Client: A tyrosine on one of the target's helices is touched by four residues of my nanobody's CDR3. The target is a GntR family transcriptional regulator from Parasphaerochaeta coccoides.

Target sequence: MLRIFYKKDERQLYTSSGKKNLLTVNSLTNQTYDLIKEDILTGRICWNERLDIPQLSERFGVSRSPIIKAIEKLEHENLVVIIPNKGSFVVCPTEKDINEAYEIRVMVEETNCELAFQKNREKLIKELDDIEQEKKRNREKGWNYDYMLYYDRLFHNAIASCADNQQLYKIYTSVRCQTDLFMSKSSITRNESIPIEYSHDTILENLKKEDLSSVLRLMRVHLRQNFNDSILALNKYLAKTKDM

Starting nanobody, numbered sequentially: QVQLQESGGGLVQAGGSLRLSCAASERISSTYIMGWFRQGPGKEREFAAAISLSGGSTYYADSVKGRFTISRDNDKNTVYLQMNSLKPDDTAVYYCAARRDAGDLFIRYEQFYHYWGQGTQVTVSS

Predicted starting complex, target first:
């Protein structure tokens, strides 16, 4: 039976054996997990690409054990597939996978909009306005996929947070990771921005007008555009791999 | 507009310790990440450490892992960097920075930190 003891001076978790090594390995695993996940969601490690454990070990300066454990966490989250005797690979979605994830994402984000509007309307508008002003300033300094992903997450996460429902937030973050993986190739197929008429600015404008019906419609259009971009990226990817 | 001020820099012998402080001019929302970057002589500025104010998750560069500890005191609007076992290679200007939390992505990317202090010099003599 595992017993956890708190050391009064250092607030450390210890097993019944008192070994600090377990906590140290878990910390390295979490850091390794974060780094690999970022590479996957930004497209730096691509769909179907093998996770080269020796290379990752050298690059992150850690042994193989925290990397293997990080990969298992990523597999549990459906970002990686582990194929026995072949290795671990970044998930490549099917068209069905993309369609199903966006069906869920639309339902969840509409609910997030409704609840945020009901519970935290003024806070939501202030947060989104601040985020969009910051985005505009940084857009003038240079724009790439990392900036797009960062500000897209800030916008949608603010809505989800203002919905003030922790269980819904967990569902949102899970489907968000999936759709981020599916979007990771879209930077190859589009310039810099989502079409202006369905952009975050337009959603925010209608929030300020307190027009929830338009907000929900514009969110659906926005997410449909993201869906279309993911499908286009998948089709281009499949076309290239068939020529090989 | 948040203003950040570092303190606690100075001269220390190799193997010694220093504690840096970063005071914010106003309460920083729990939706922010606070970070430390450093720039050594003739080098580009690099990530050292960060802390998520919402969950308390901490992040470290490989070069400082196990020697540096980042922490916070929300009552004082202050973030600390405890630096132990200092090496001459740790000599740098240390900058405090802040950004919004995008779900733990881009923690180490200085371009997403929009609020910066003026820096504090740390010099480690051999």
């Amino acid at each position: 039976m595992l017993r956890i003891f708190y050391k009064k001076d250092e607030r450390q978790l210890y097993t019944s054996s008192g070994k600090k090594n377990l906590l140290t390995v878990n910390s390295l695993t979490n850091q390794t997990y974060d780094l690999i996940k970022e590479d996957i969601l930004t497209g730096r490690i691509c769909w179907n690409e093998r996770l080269d454990i020796p290379q990752l070990s050298e690059r992150f300066g850690v042994s193989r054990s925290p990397i293997i454990k990080a990969i298992e966490k990523l597999e549990h989250e459906n970002l990686v597939v582990i194929i026995p005797n072949k290795g671990s690979f970044v998930v490549c979605p099917t068209e069905k996978d993309i369609n199903e994830a966006y069906e869920i994402r639309v339902m969840v984000e509409e609910t997030n909009c409704e609840l945020a509007f009901q519970k935290n309307r003024e806070k939501l508008i202030k947060e989104l306005d601040d985020i969009e002003q910051e985005k505009k300033r940084n857009r003038e300094k240079g724009w790439n996929y990392d900036y797009m992903l960062y500000y897209d997450r800030l916008f949608h996460n603010a809505i989800a947070s203002c919905a003030d429902n922790q269980q819904l937030y967990k569902i949102y973050t899970s489907v968000r990771c999936q759709t981020d993986l599916f979007m990771s190739k879209s930077s190859i197929t589009r310039n810099e921005s989502i079409p202006i008429e369905y952009s975050h600015d337009t959603i925010l404008e209608n929030l300020k007008k307190e027009d929830l019906s338009s907000v929900l419609r514009l969110m659906r259009v926005h997410l449909r555009q993201n869906f279309n971009d993911s499908i286009l990226a998948l089709n281009k990817y499949l076309a290239k791999t068939k020529d090989m | 507009q948040v203003q950040l001020q570092e303190s606690g820099g100075g001269l220390v012998q190799a193997g010694g310790s220093l504690r840096l402080s970063c005071a914010a001019s106003e309460r920083i929302s729990s939706t922010y990440i606070m970070g430390w970057f450093r720039q050594g002589p003739g080098k580009e500025r690099e990530f050292a450490a960060a802390i998520s104010l919402s969950g308390g998750s901490t992040y470290y560069a490989d070069s400082v892992k196990g020697r540096f500890t980042i922490s916070r005191d929300n009552d004082k609007n202050t973030v600390y960097l405890q630096m132990n076992s200092l090496k001459p290679d740790d000599t740098a200007v240390y900058y405090c920075a802040a950004r919004r939390d995008a779900g733990d992505l881009f923690i180490r990317y200085e371009q997403f930190y929009h609020y910066w202090g003026q820096g504090t010099q740390v010099t480690v003599s051999s």

Consultant: That is the target's Y150, met by the binder's R99, A102, F106 and F112, with R100 hydrogen bonding to it through the backbone. However plausible they look, all the structures and binding effects here are computed, not measured.

Client: What happens with the binder mutations R100F and L105S, both in CDR3?

Consultant: The pair comes out far behind the start in the prediction. R100 forms salt bridges with the target's D130 and E134, while L105 lies against its E38, L41, L149 and R153. The mutations remove a positive charge and a hydrophobic side chain, and no reliable pose emerges. Either loss could be responsible.

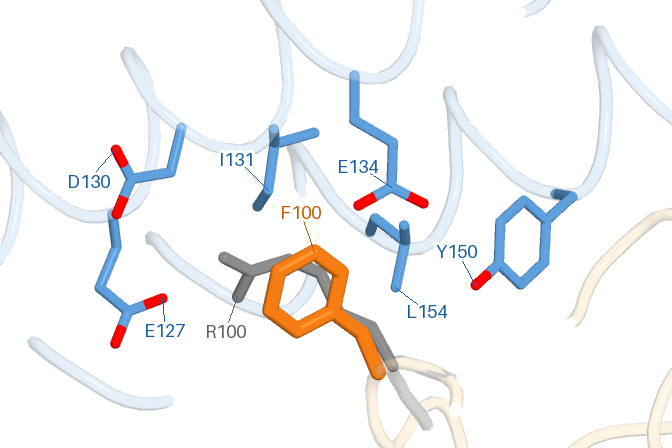
R100F laid onto the earlier pose near target D130, E134 and L154, with the old side chain gray, the new one orange and target residues blue. In every panel, a dashed line is a polar contact in that particular model; the text goes by what most predictions agree on, which may be fewer bonds.

Client: And Y59I in CDR2, with F112W in CDR3?

Consultant: This step also lands far behind in the prediction, so the start remains the running best. Y59 only grazes the target's D34, whereas F112 rests on its D146, Y147 and Y150. Tryptophan may be too bulky there, but the variant has no dependable pose and Y59I could contribute.

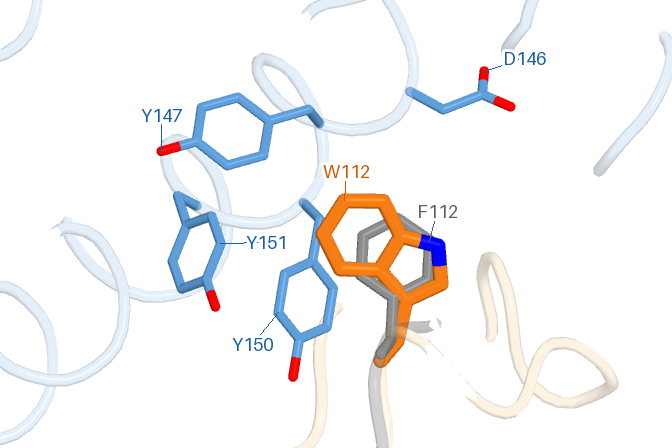
F112W beside target D146, Y147, Y150 and Y151.

Client: What about F112L and H114A in CDR3?

Consultant: Together they come out ahead in the prediction and become the running best. L112 keeps the target's Y147 and Y150 and trades D146 for Y151, an aromatic setting that plausibly suits leucine. A114 gives up histidine's hydrogen bonds to the target's E134, N138 and Y151, so those appear dispensable. The pose shifts, and the binder's Y109 gains a hydrogen bond to target D146. Neither mutation can take sole credit.

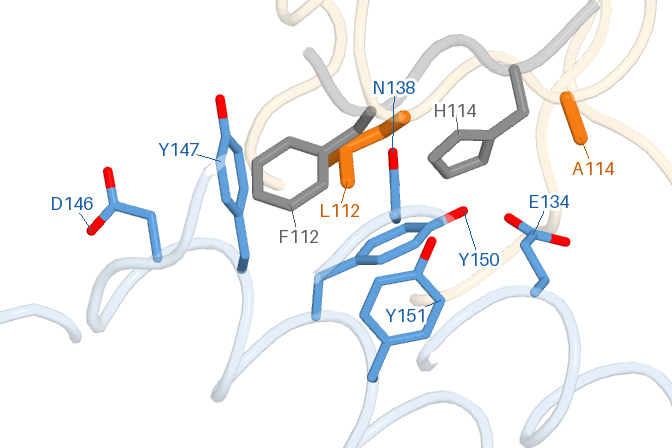
F112L and H114A with target E134, N138, Y147, Y150 and Y151.

Client: On that design, how do Y59R and, in CDR3, Y109R fare?

Consultant: They come out behind in the prediction and are dropped. R59 forms a salt bridge with the target's D34 but loses tyrosine's contact with Q31. R109 pairs with the target's E38 and D146, yet leaves Y147 and sits near the positive R44. Repulsion and lost packing in the shifted pose may outweigh the new salt bridges.

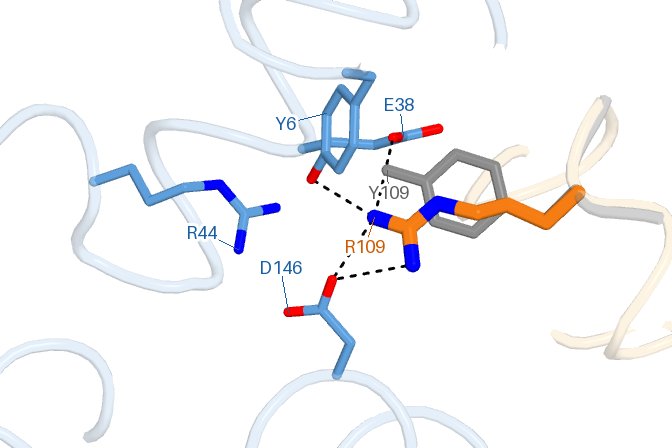
Y109R near target E38, R44 and D146, with the old binder laid onto the new pose.

Client: Suppose R100F is paired with L112I?

Consultant: The prediction puts that far behind the running best. R100 ordinarily pairs with the target's E134 and lies along I131 and L154, which phenylalanine could only partly imitate. Isoleucine branches closer to the backbone than L112 and might fit the target's tyrosines differently. With no trustworthy pose, the two effects cannot be separated.

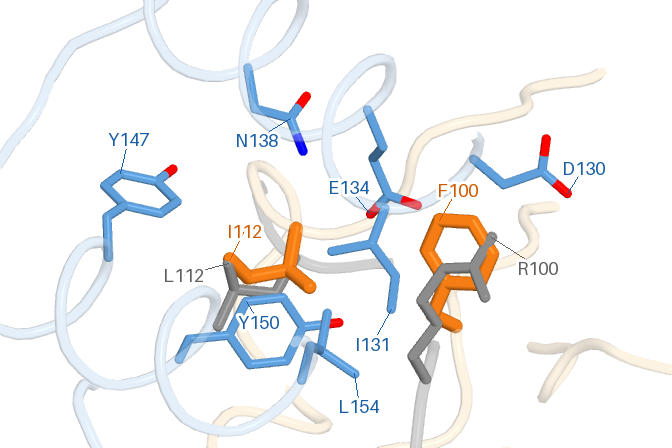
R100F and L112I among target I131, E134, Y147, Y150 and L154.

Client: What do L105G and Y109F do?

Consultant: They come out far behind in the prediction. L105 packs against the target's E38 and R153, while glycine scarcely reaches E38. F109 still touches the target's D146, but lacks the hydroxyl to hydrogen bond with it and loses Y147. The pose moves too. Lost packing, a floppier loop and the missing bond could all contribute.

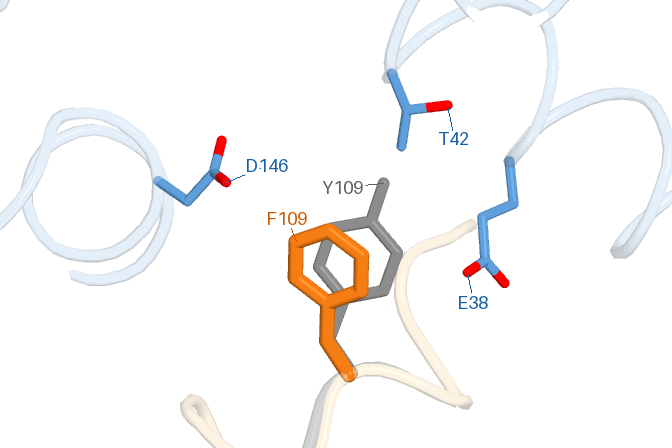
Y109F near target E38, T42 and D146, with the old binder laid onto the new pose.

Client: And R100I alone?

Consultant: By itself it falls far behind in the prediction. Isoleucine might seem suited to the target's I131 and L154, but it cannot replace arginine's salt bridge to E134, and no convincing pose is found. Hydrophobicity alone seems insufficient here.

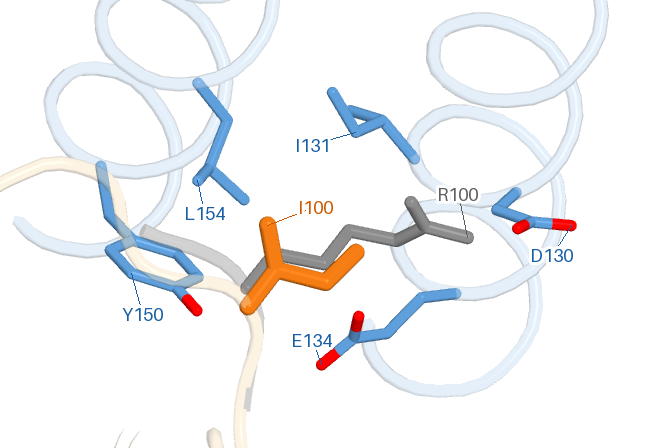
R100I beside target D130, I131, E134 and L154.

Client: How about R100Q?

Consultant: Glutamine comes out far behind in the prediction as well. It keeps the backbone hydrogen bond to the target's Y150, touches L154 and hydrogen bonds to E134, but the salt bridge and the I131 contact are gone. Taken with isoleucine, this suggests that the acidic patch wants arginine's charge and reach.

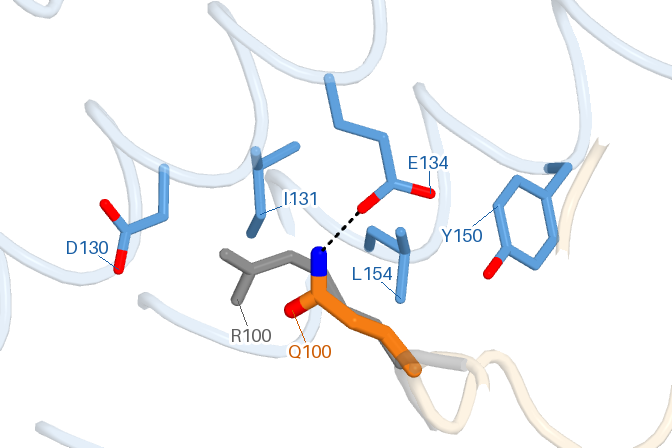
R100Q beside target I131, E134, Y150 and L154.

Client: What does Y59H do to the running best?

Consultant: It moves ahead in the prediction and is carried forward. Like tyrosine, histidine packs on the target's Q31 and D34 and hydrogen bonds to D34, but it also touches L35. As the pose adjusts, the binder's framework K65 gains hydrogen bonds to the backbone of target F60 and G61. The smaller polar ring probably lets this edge sit more snugly.

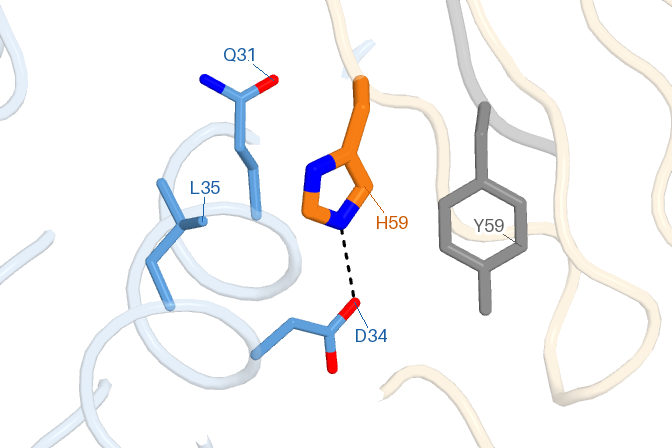
Y59H against target Q31, D34 and L35.

Client: And if H59Y and L112F restore those starting residues?

Consultant: That step comes out behind in the prediction. Y59 retains only packing on the target's D34. F112 swaps the target's Y151 for D146 and adds a backbone hydrogen bond to Y150, but the binder's Y109 loses its bond to D146. The result agrees with the preference for H59, although it leaves leucine's own contribution uncertain.

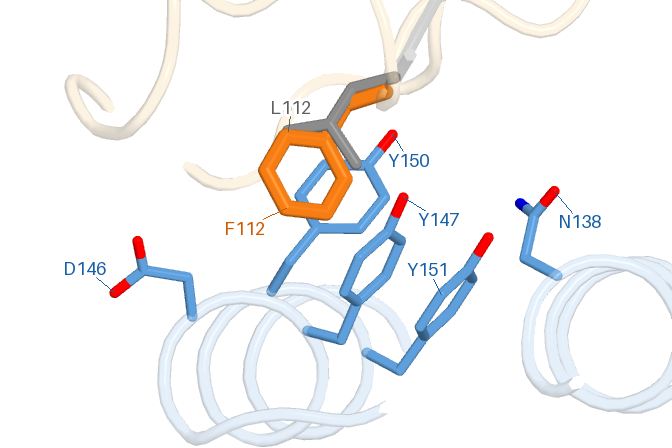
L112F with target D146, Y147, Y150 and Y151.

Client: What comes of R27W in CDR1 with H59S?

Consultant: In the prediction they come out behind the running best. Neither arginine nor tryptophan at binder position 27 makes lasting contact. S59 keeps the target's Q31 but loses D34 and L35, and the binder's K65 loses its bond to target G61. Serine is probably too short, though an indirect effect of R27W remains possible.

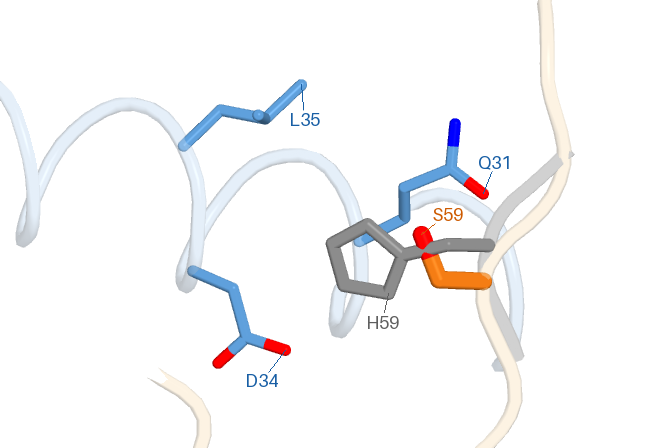
H59S beside target Q31, D34 and L35.

Client: How do T31R in CDR1 and Q111Y in CDR3 turn out?

Consultant: Far behind in the prediction. T31 has no consistent contact, but Q111 hydrogen bonds to the target's N138 and Y147. A tyrosine ring may not fit that polar network. Without a reliable pose this is only an inference, and T31R may share responsibility.

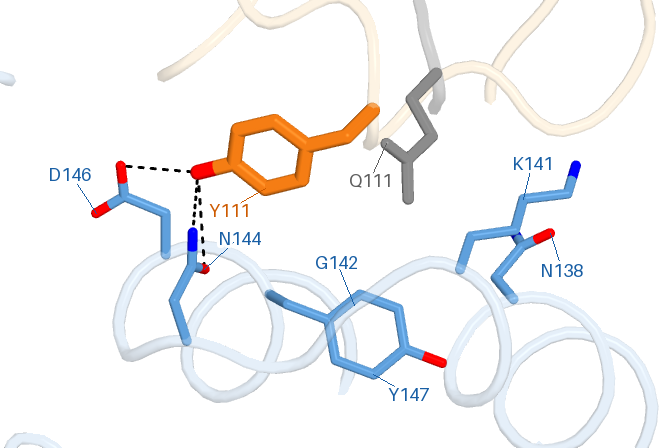
Q111Y near target N138, K141, G142 and Y147.

Client: And R99L with F106Y, both in CDR3?

Consultant: The combination comes out behind in the prediction. L99 touches the target's Y150 just as arginine does. Y106 gains hydrogen bonds to the target's backbone, but loses phenylalanine's contacts with E38, T42 and L149. The binder's H59 also loses its packing as the pose shifts. The added hydroxyl may pull the ring from its seat, though R99L is not ruled out.

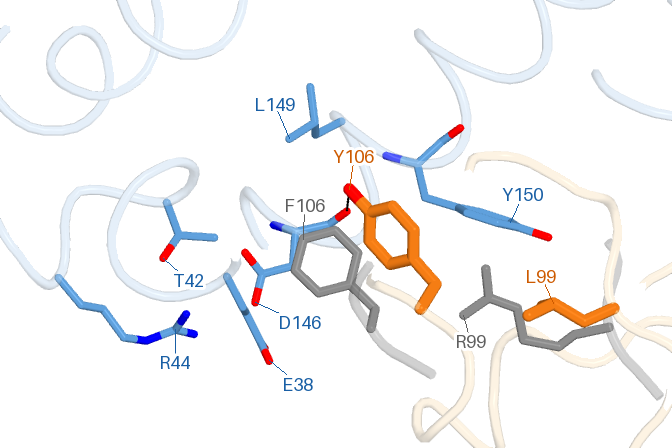
F106Y and R99L with target E38, T42, D146, L149 and Y150.

Client: What about T31N with D104R in CDR3?

Consultant: These come out ahead in the prediction and are kept. D104 sits near the target's D34, two negative charges together, whereas R104 packs against it and forms a salt bridge. N31 just brushes the target's E127. In the adjusted pose, the binder's Q111 adds contacts with target N138. Turning repulsion into attraction is the likelier explanation, but the mutations are never separated.

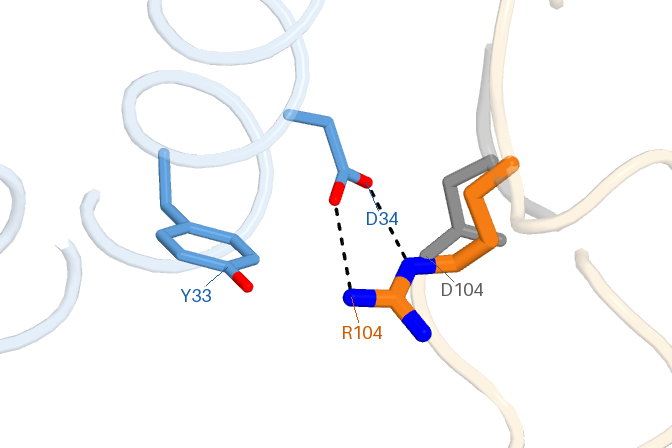
D104R beside target Y33 and D34.

Client: Which design is best overall?

Consultant: That last one, carrying T31N, Y59H, D104R, F112L and H114A. It comes out far ahead of the start in the prediction, with a confidently modelled interface.

Final sequence: QVQLQESGGGLVQAGGSLRLSCAASERISSNYIMGWFRQGPGKEREFAAAISLSGGSTHYADSVKGRFTISRDNDKNTVYLQMNSLKPDDTAVYYCAARRDAGRLFIRYEQLYAYWGQGTQVTVSS

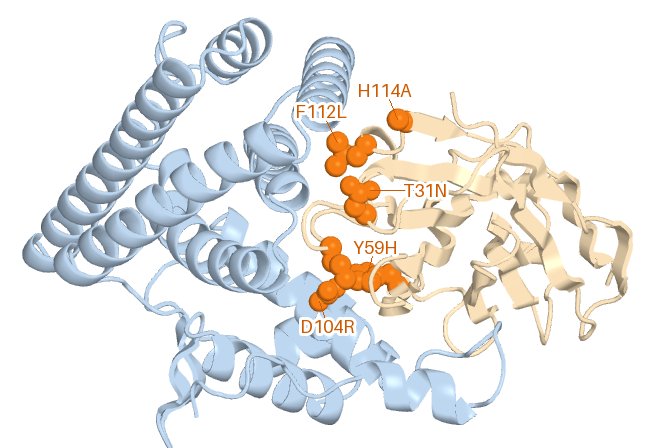
The final complex, with the target pale blue, the binder pale orange and side chains that differ from the start as orange spheres.

Client: So what does this target want from a binder?

Consultant: The predictions favor a CDR3 that covers the target's tyrosines and complements the acidic residues around them. The clearest preferences are R100, long and positive against target E134, and H59, a compact polar ring against target Q31, D34 and L35.

From paired mutations, and so less certainly, they favor hydrophobic L105 and F106 around target E38 and L149, and L112 on target Y147 and Y150. They also favor hydrogen bonding side chains at Y109 and Q111, facing target D146 and N138, and a positive R104 beside target D34.

Avoid neutral residues at binder position 100. Be wary of shrinking 105, adding a hydroxyl at 106, enlarging 111 or 112, and placing like charges beside the target's D34 or R44.